Biochemist: The target is an Asgard group protein containing an Ssb-like (single-stranded DNA binding) OB fold domain: MPTNICDIQPNTNVDIKARVLMMQPPRTVRSKQGSPLQVAEAILGDSTGRIPLTLWQKQIYLVKVGNVVEITSAYASSFQGITRITLGRTGRLKVIEDPEFPTLHDLLQEIREEDDD

The starting nanobody, numbered sequentially like the target, is: QVQLVESGGGLVQAGGSLRLSCAASGSISSNNLMGWYRQAPGKERELVAAIFIATGYTYYADSVKGRFTISRDNAKNTVYLQMNSLKPEDTAVYYCAALDPLTMKKYWGQGTQVTVSS

The two are predicted to dock like this:
């Protein structure tokens, strides 16, 4: 059973189903050995929350904004108080069709009245 | 903090056009989504169109697709909504919003009235 995004705990492997809400443009960083690596961050969402997913190299091109994805065995970690996920060696990502999953409209439509200015 | 100021609303005949502007002040992350929502009397505020600041990806509600175009002028920190082929059903208060897609926090403008007469 997929874990709700709001329930993801750092330092665990998780299975999730989510929609890609946003993709950052890929950028180049350098490995410890100086080799160039491409990285991009996606924001995934379900009805319970949002979470960053870090995508490396060819993984970046597996998804587009609006896709529904099933991800198995992704690794969740915490950095500066923000929980995020990556595929790592064990993670698998599959783009699926799920007409019952909340649409991009539904997920962007969500209105929160909180004011923390 | 972000302040959003809408302009460009008004009264127009069906079939006409209007262009809305939303000037943003303050710090807006390049990762933010900006867009337009609208609220007709007695209805909930609904998403109309959005643009992803970093990529330029655009999204449109089905009810406006093909008639409305969202764009951004990065130099002016301004987002536009070109509304063509307007229908009475488009009558609403249009709100500009900036959305942080990770936190789901939205910053709202005060709204601008669009009225489409038959």
């Amino acid at each position: 059973m997929p874990t709700n995004i709001c329930d993801i705990q750092p330092n665990t492997n998780v299975d999730i189903k989510a929609r890609v809400l946003m993709m950052q443009p890929p950028r180049t960083v350098r490995s410890k050995q100086g080799s160039p690596l491409q990285v991009a961050e996606a924001i995934l969402g379900d009805s319970t929350g949002r979470i960053p997913l870090t995508l490396w190299q060819k993984q970046i091109y597996l998804v587009k904004v609006g896709n529904v994805v099933e991800i198995t065995s992704a690794y969740a970690s915490s950095f500066q108080g923000i929980t995020r996920i990556t595929l790592g060696r064990t993670g698998r990502l599959k783009v699926i069709e799920d007409p019952e999953f909340p649409t991009l409209h539904d997920l962007l439509q969500e209105i929160r009245e909180e004011d923390d200015d | 903090q972000v302040q959003l100021v809408e302009s460009g609303g008004g009264l127009v005949q069906a079939g006409g056009s209007l262009r809305l502007s939303c000037a943003a002040s303050g710090s807006i992350s390049s990762n933010n989504l900006m867009g337009w929502y609208r609220q007709a009397p007695g209805k909930e505020r609904e998403l109309v169109a959005a643009i992803f600041i970093a990529t330029g990806y655009t999204y449109y509600a089905d009810s406006v697709k093909g008639r409305f175009t969202i764009s951004r002028d990065n130099a002016k920190n301004t987002v536009y909504l070109q509304m063509n082929s307007l229908k009475p059903e488009d009558t609403a208060v249009y709100y500009c919003a900036a959305l942080d897609p990770l936190t789901m926090k939205k910053y709202w403008g005060q709204g601008t009235q669009v009225t489409v007469s038959s």

Structural biologist: All structures and binding effects here are computed estimates that await experimental confirmation.

Biochemist: Does M104->L/K106->R, in CDR3, make the nanobody a weaker binder?

Structural biologist: No, predicted binding is about the same, so the starting design remains the incumbent, our best so far. Leucine covers target R50, E110 and R112, as methionine does. Arginine keeps lysine's hydrogen bond to the target's E110 backbone, adds one to the L108 backbone and meets I111, but binder R45 loses I111.

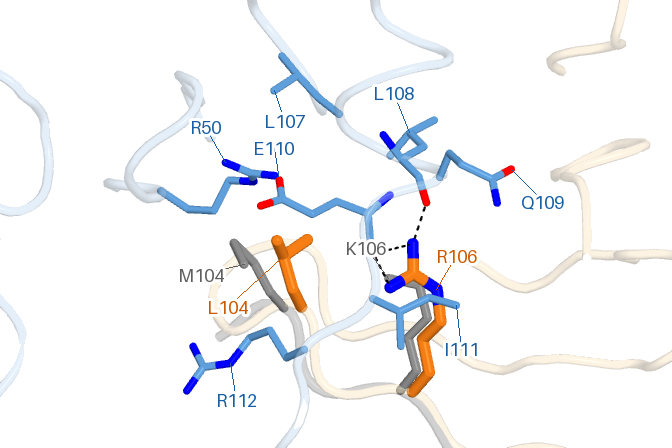
M104->L/K106->R near target R50, L108, E110 and R112, with old side chains gray, new ones orange and target residues blue. Throughout, dashed lines are the polar contacts of just the one model drawn; the text follows the consensus of the predictions, so the two can differ.

Biochemist: Suppose we swap in P101->W, in CDR3. Is that an upgrade?

Structural biologist: No, a predicted downgrade, so proline stays. Tryptophan keeps target M22 and I43 and adds L21 and R50, but neighboring binder L102 loses I43 and R50. The large ring may be taking its neighbor's space.

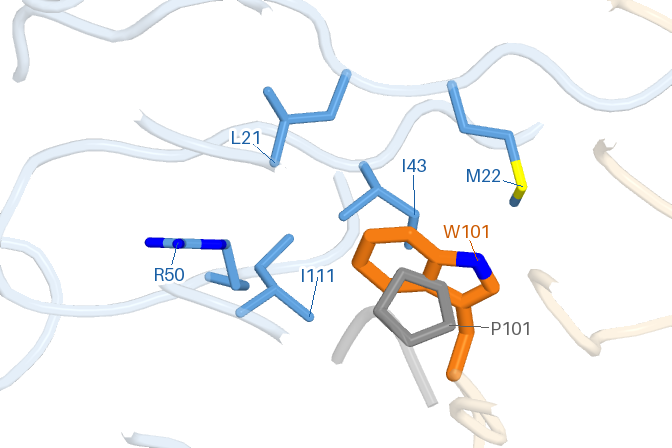
P101->W near target L21, M22, I43 and R50, with the old binder superimposed on the new pose.

Biochemist: With L33->M/P101->L, in CDR1 and CDR3, is the binder stronger or weaker?

Structural biologist: Stronger in the model, and it becomes the incumbent. Position 33 still rests against target L108, while 101 keeps target M22 and gives up I43. Binder N31 picks up I43, and binder S30 gains a hydrogen bond to target Q24. Better seating of CDR1 may explain the gain, though neither substitution can be credited alone.

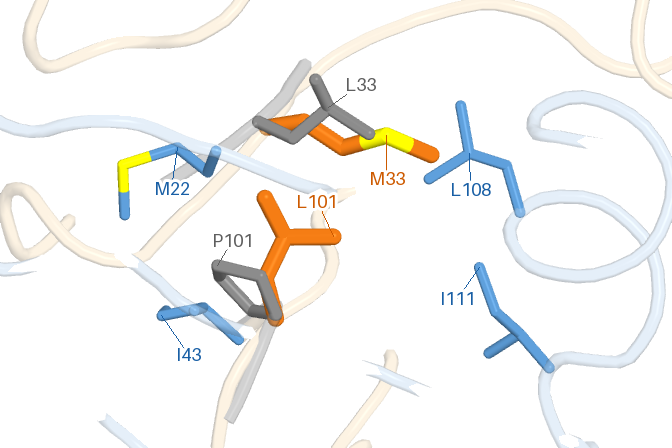
L33->M/P101->L with target M22, I43, L108 and I111.

Biochemist: How does T55->F/L99->F/L101->S, spanning CDR2 and CDR3, rank against the incumbent?

Structural biologist: Far below it in predicted binding, so it is dropped. Binder F55 trades target P25 for M23 and P26, binder F99 adds target M22 and I43 to I111, and the serine leaves M22 for I43. The nanobody repositions, and its Y59 loses target L104 and H105. Blame cannot be assigned to one substitution.

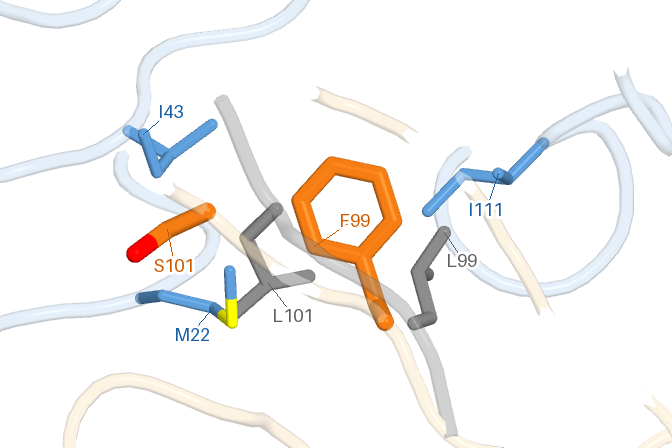
L99->F/L101->S near target M22, I43 and I111, with the old binder superimposed on the new pose.

Biochemist: Does L99->H improve binding, or is it a liability?

Structural biologist: It improves predicted binding and is carried forward. Leucine leans on target I111, whereas the more polar histidine only grazes L108 and E110. Binder L101 gains target L108 and binder M104 gains target E110, so the benefit may come from how the surrounding CDR3 settles.

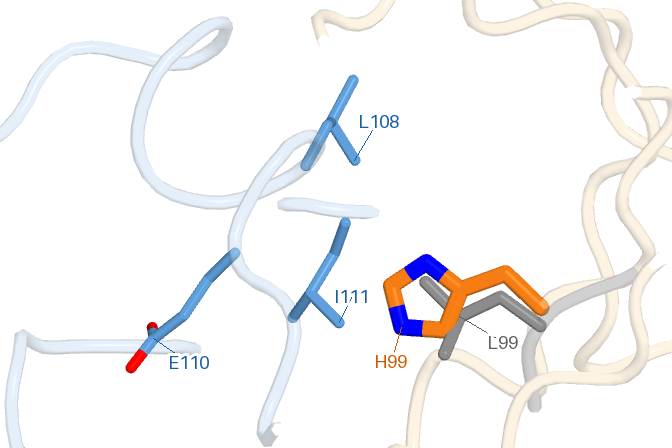
L99->H with target L108, E110 and I111.

Biochemist: Does L102->W, also in CDR3, improve binding?

Structural biologist: No, computed binding is much worse, and leucine stays. Leucine lies along the target strand at R50, I51 and P52. Tryptophan keeps P52 but otherwise reaches toward E41 and R84, while CDR1 loses contacts with target M22, Q24 and I43. The ring is probably the wrong shape for this spot.

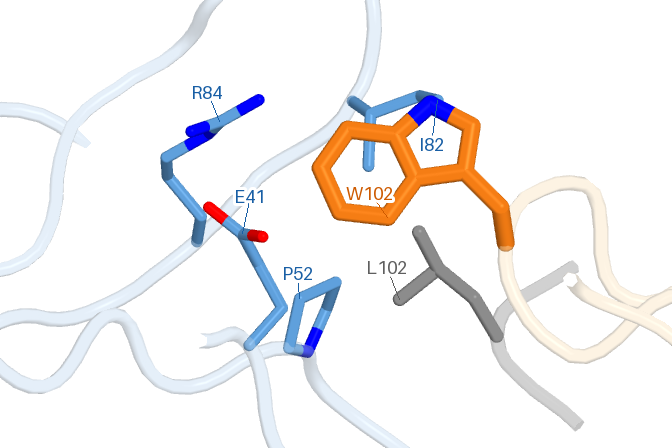
L102->W near target E41, P52, I82 and R84, with the old binder superimposed on the new pose.

Biochemist: Does S30->A, in CDR1, weaken the binder?

Structural biologist: Yes, it is predicted to be weaker, so serine is kept. Serine hydrogen-bonds to target Q24 through both backbone and side chain, while alanine merely brushes M22 and Q24. Since alanine is serine without the hydroxyl, that group likely helps anchor the loop.

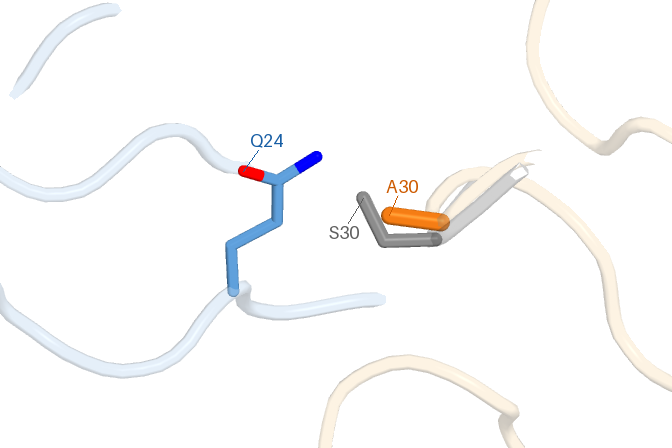
S30->A beside target Q24.

Biochemist: Would N31->Y/L102->Y, in CDR1 and CDR3, be an upgrade?

Structural biologist: No, the model makes it a downgrade, and the incumbent stands. Asparagine hydrogen-bonds to target Q24 and touches M22 and I43; its replacement finds no lasting partner, and binder S30 also loses Q24. Tyrosine at 102 keeps target P52 but exchanges R50 and I51 for I82. Either disruption could be responsible.

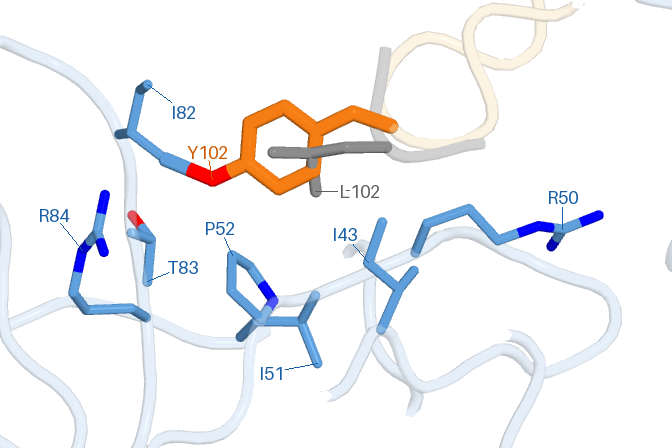
L102->Y with target R50, I51, P52 and I82.

Biochemist: Would you call the Y57->M mutant, in CDR2, stronger or weaker?

Structural biologist: Stronger, by prediction, and it is the new incumbent. Both side chains meet the hydrophobic target V65, and the only other change is that binder F52 loses V65. The contacts don't explain this gain.

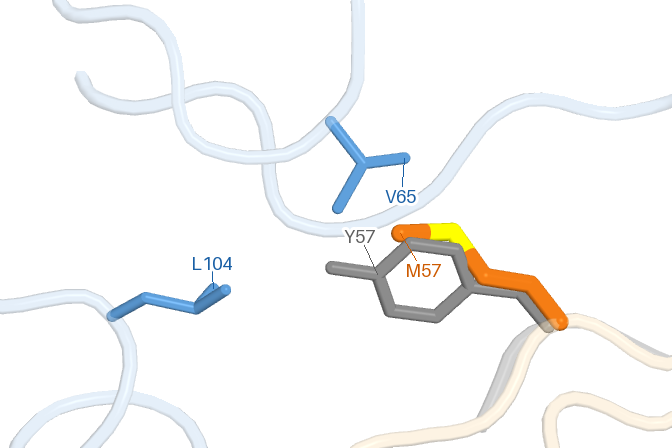
Y57->M with target V65 and L104.

Biochemist: Where does M34->I/D100->N/K106->R, in CDR1 and CDR3, rank?

Structural biologist: Above the incumbent in computed binding, so all three are kept. Positions 34 and 100 have no consistent target partner before or after. Arginine retains the hydrogen bond to the target's E110 backbone and the I111 contact, adding a bond to the L108 backbone and contact with D115, while binder Y37 loses L108 and I111. Arginine's charge and multiple hydrogen-bond donors plausibly suit this acidic stretch, but it brings no gain alongside M104->L, so the other substitutions may matter.

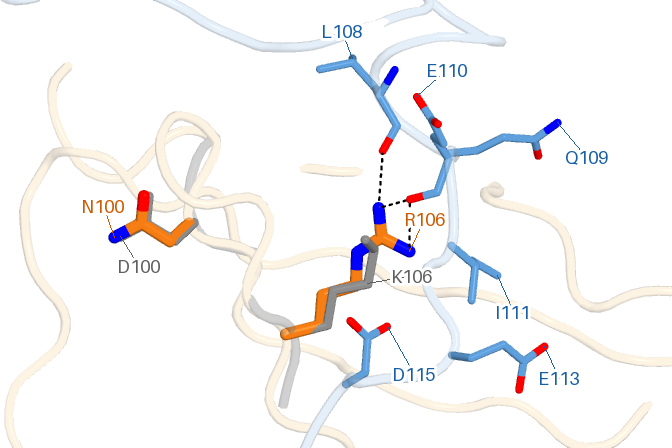
D100->N/K106->R with target L108, E110, I111 and D115.

Biochemist: Is L101->M/M104->F a help or a liability?

Structural biologist: A large predicted liability, so neither is adopted. Position 101 keeps target M22 but trades L108 for L21, and 104 keeps target R50 and R112 but loses E110. CDR1 loosens, and binder H99 loses a hydrogen bond to the target's L108 backbone that it makes in the current incumbent.

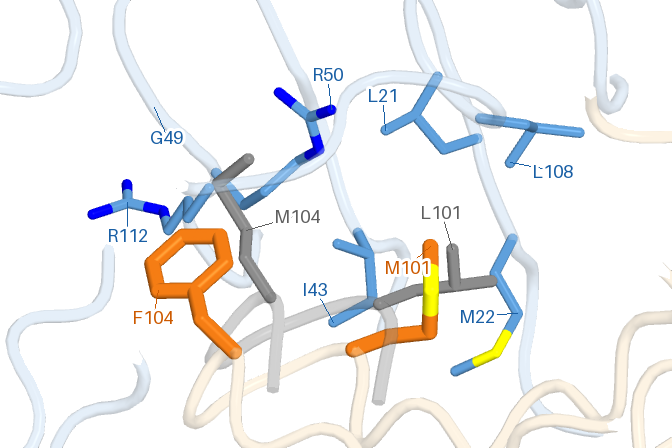
L101->M/M104->F with target L21, M22, R50, L108 and R112.

Biochemist: Does F52->H/L102->I/R106->D, across CDR2 and CDR3, improve binding?

Structural biologist: No, modelled binding is far worse, and the incumbent holds. Histidine keeps target M22 but loses L108. Isoleucine leaves target R50, I51 and P52 and only skims E41, I82 and R84. Aspartate forms a salt bridge with target R50 but abandons arginine's partners, and the nanobody sits differently. A new salt bridge need not compensate for lost packing and backbone bonds.

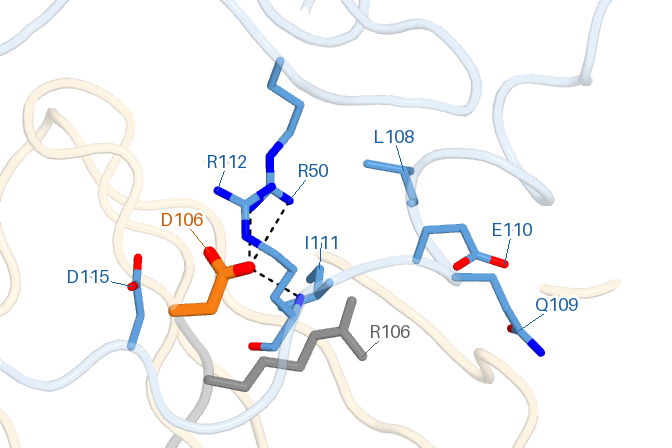
R106->D with target R50, L108, E110 and D115.

Biochemist: Does S30->K/L101->F/Y107->F, in CDR1 and CDR3, make a weaker binder?

Structural biologist: Yes, much weaker in the prediction, so it is set aside. Lysine loses serine's bonds to target Q24. Position 101 moves from target M22 and L108 to I43, and 107 from target D117 to D116. Binder H99 also loses its bond to L108, although binder Y37 regains one.

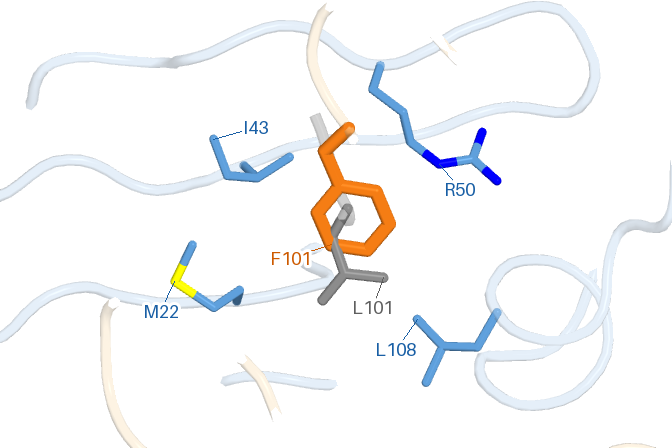
L101->F with target M22, I43, R50 and L108.

Biochemist: Suppose we use S30->R/L101->F. Is that an upgrade?

Structural biologist: No, a steep predicted downgrade, also discarded. Arginine fails to hold target Q24, phenylalanine again leaves M22 and L108 for I43, and binder M33 loses L108. Both mutants pair a long cation at 30 with a ring at 101, so those effects cannot be separated.

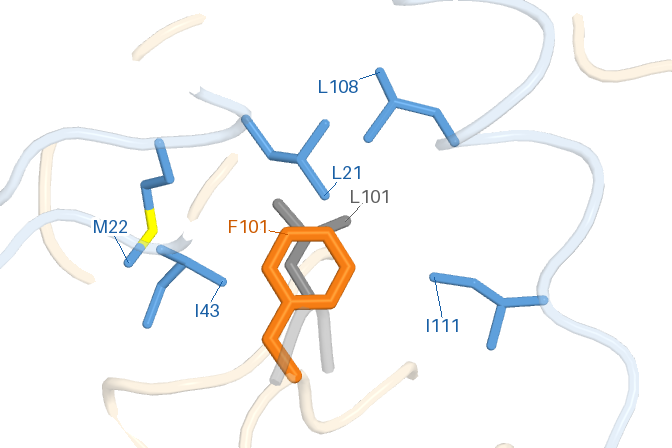
L101->F with target L21, M22, I43 and L108.

Biochemist: How should Y107->L be ranked?

Structural biologist: Level with the incumbent in predicted binding, so tyrosine stays. Leucine gives up the contact with target D117, and binder L101 loses target L108. Neither contact appears essential.

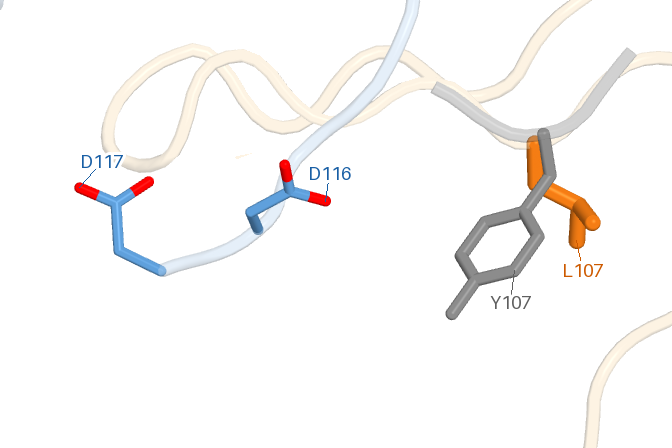
Y107->L with target D116 and D117.

Biochemist: Does N31->D/T55->I/M104->F, involving all three CDRs, help or hurt?

Structural biologist: It is predicted to hurt badly and is dropped. Aspartate loses asparagine's contacts with target Q24 and I43, and binder S30 lets go of Q24 too. Isoleucine adds target M22 and Q24 to P25, while phenylalanine trades target E110 for G49. The lost Q24 hydrogen bonds are a plausible cause, though M104->F may contribute.

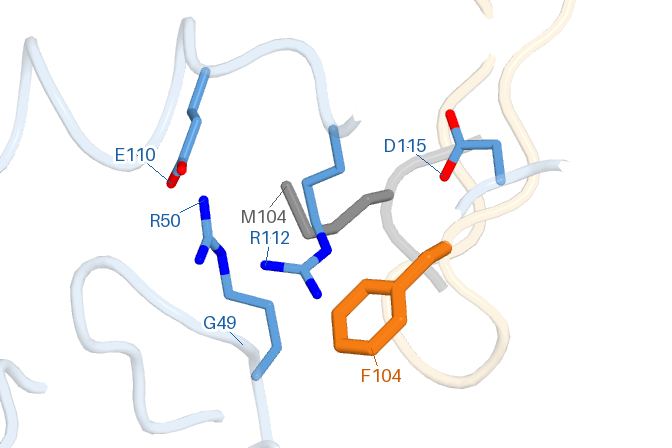
M104->F with target G49, R50, E110 and R112.

Biochemist: Does A54->Y, in CDR2, improve binding?

Structural biologist: No, expected binding falls sharply, so alanine stays. Alanine sits against target Q24, whereas tyrosine hardly reaches P25, and binder S30 and N31 both lose their hydrogen bonds to Q24. Bulk here seems to pry CDR1 from its partner.

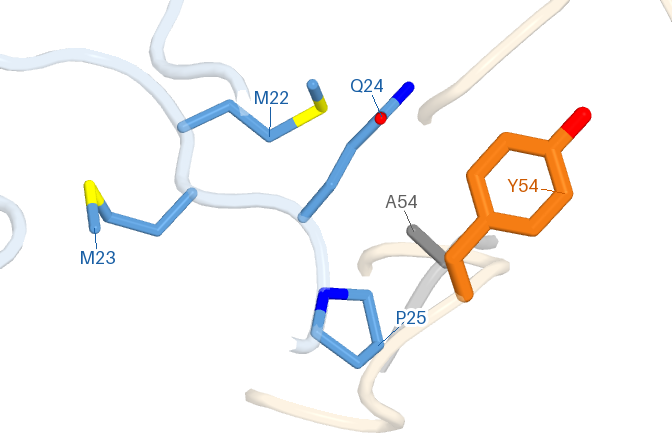
A54->Y with target M22, M23, Q24 and P25.

Biochemist: Does M57->N make the binder weaker?

Structural biologist: No, predicted binding is essentially unchanged, and methionine stays. Asparagine loses target V65 at no evident cost, suggesting that the gain from Y57->M owes more to removing tyrosine than to adding methionine.

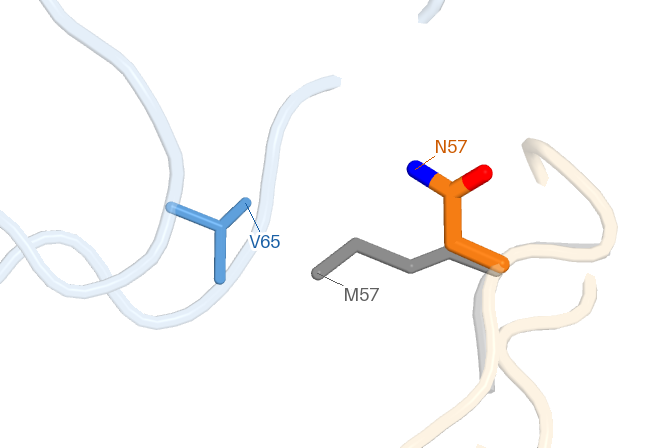
M57->N beside target V65.

Biochemist: Which design is best overall?

Structural biologist: The one carrying L33->M/M34->I/Y57->M/L99->H/D100->N/P101->L/K106->R. It is predicted to bind far better than the start, with a confidently modelled interface. Its sequence is: QVQLVESGGGLVQAGGSLRLSCAASGSISSNNMIGWYRQAPGKERELVAAIFIATGMTYYADSVKGRFTISRDNAKNTVYLQMNSLKPEDTAVYYCAAHNLLTMKRYWGQGTQVTVSS

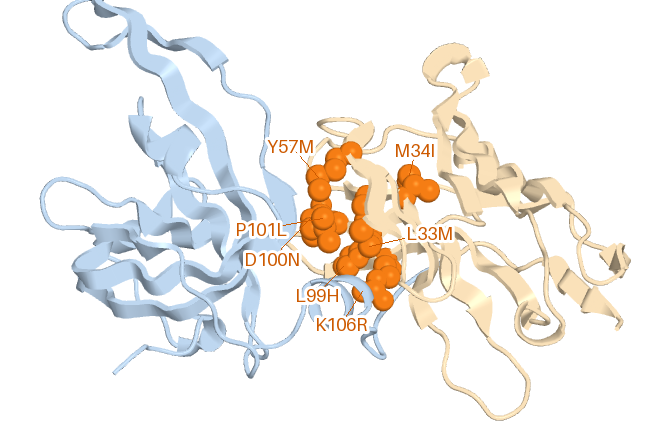
The whole final complex, with the target pale blue, the binder pale orange and side chains that differ from the start as orange spheres.

Biochemist: So what does this target want from a binder?

Structural biologist: The predictions favor small side chains around target Q24: binder S30 and N31 to hydrogen-bond with it, and a compact A54 beside it. On the target's strands they favor aliphatic side chains, with binder L102 against target R50, I51 and P52, and binder L101, introduced together with M33, against target M22. Flexible binder M104 spans target R50, E110 and R112.

On the target's helix, L108 is surrounded by the binder's largely hydrophobic M33, L47, F52 and Y59, the last also hydrogen-bonding to target H105. The target backbone at L108 and E110 takes hydrogen bonds from donors: binder H99 reaches L108 and binder R106 reaches both, although arginine's benefit is never isolated. Binder positions 57 and 107 look more tolerant.

The predictions argue against tryptophan at binder 101 or 102, tyrosine at 54 and removing the hydroxyl at 30. Phenylalanine at 101 or 104, long cations at 30 and aspartate at 106 are suspect too, but appear only in combinations. Above all, judge a substitution by its neighbors as well, since a side chain can gain contacts while the surrounding interface loses its own.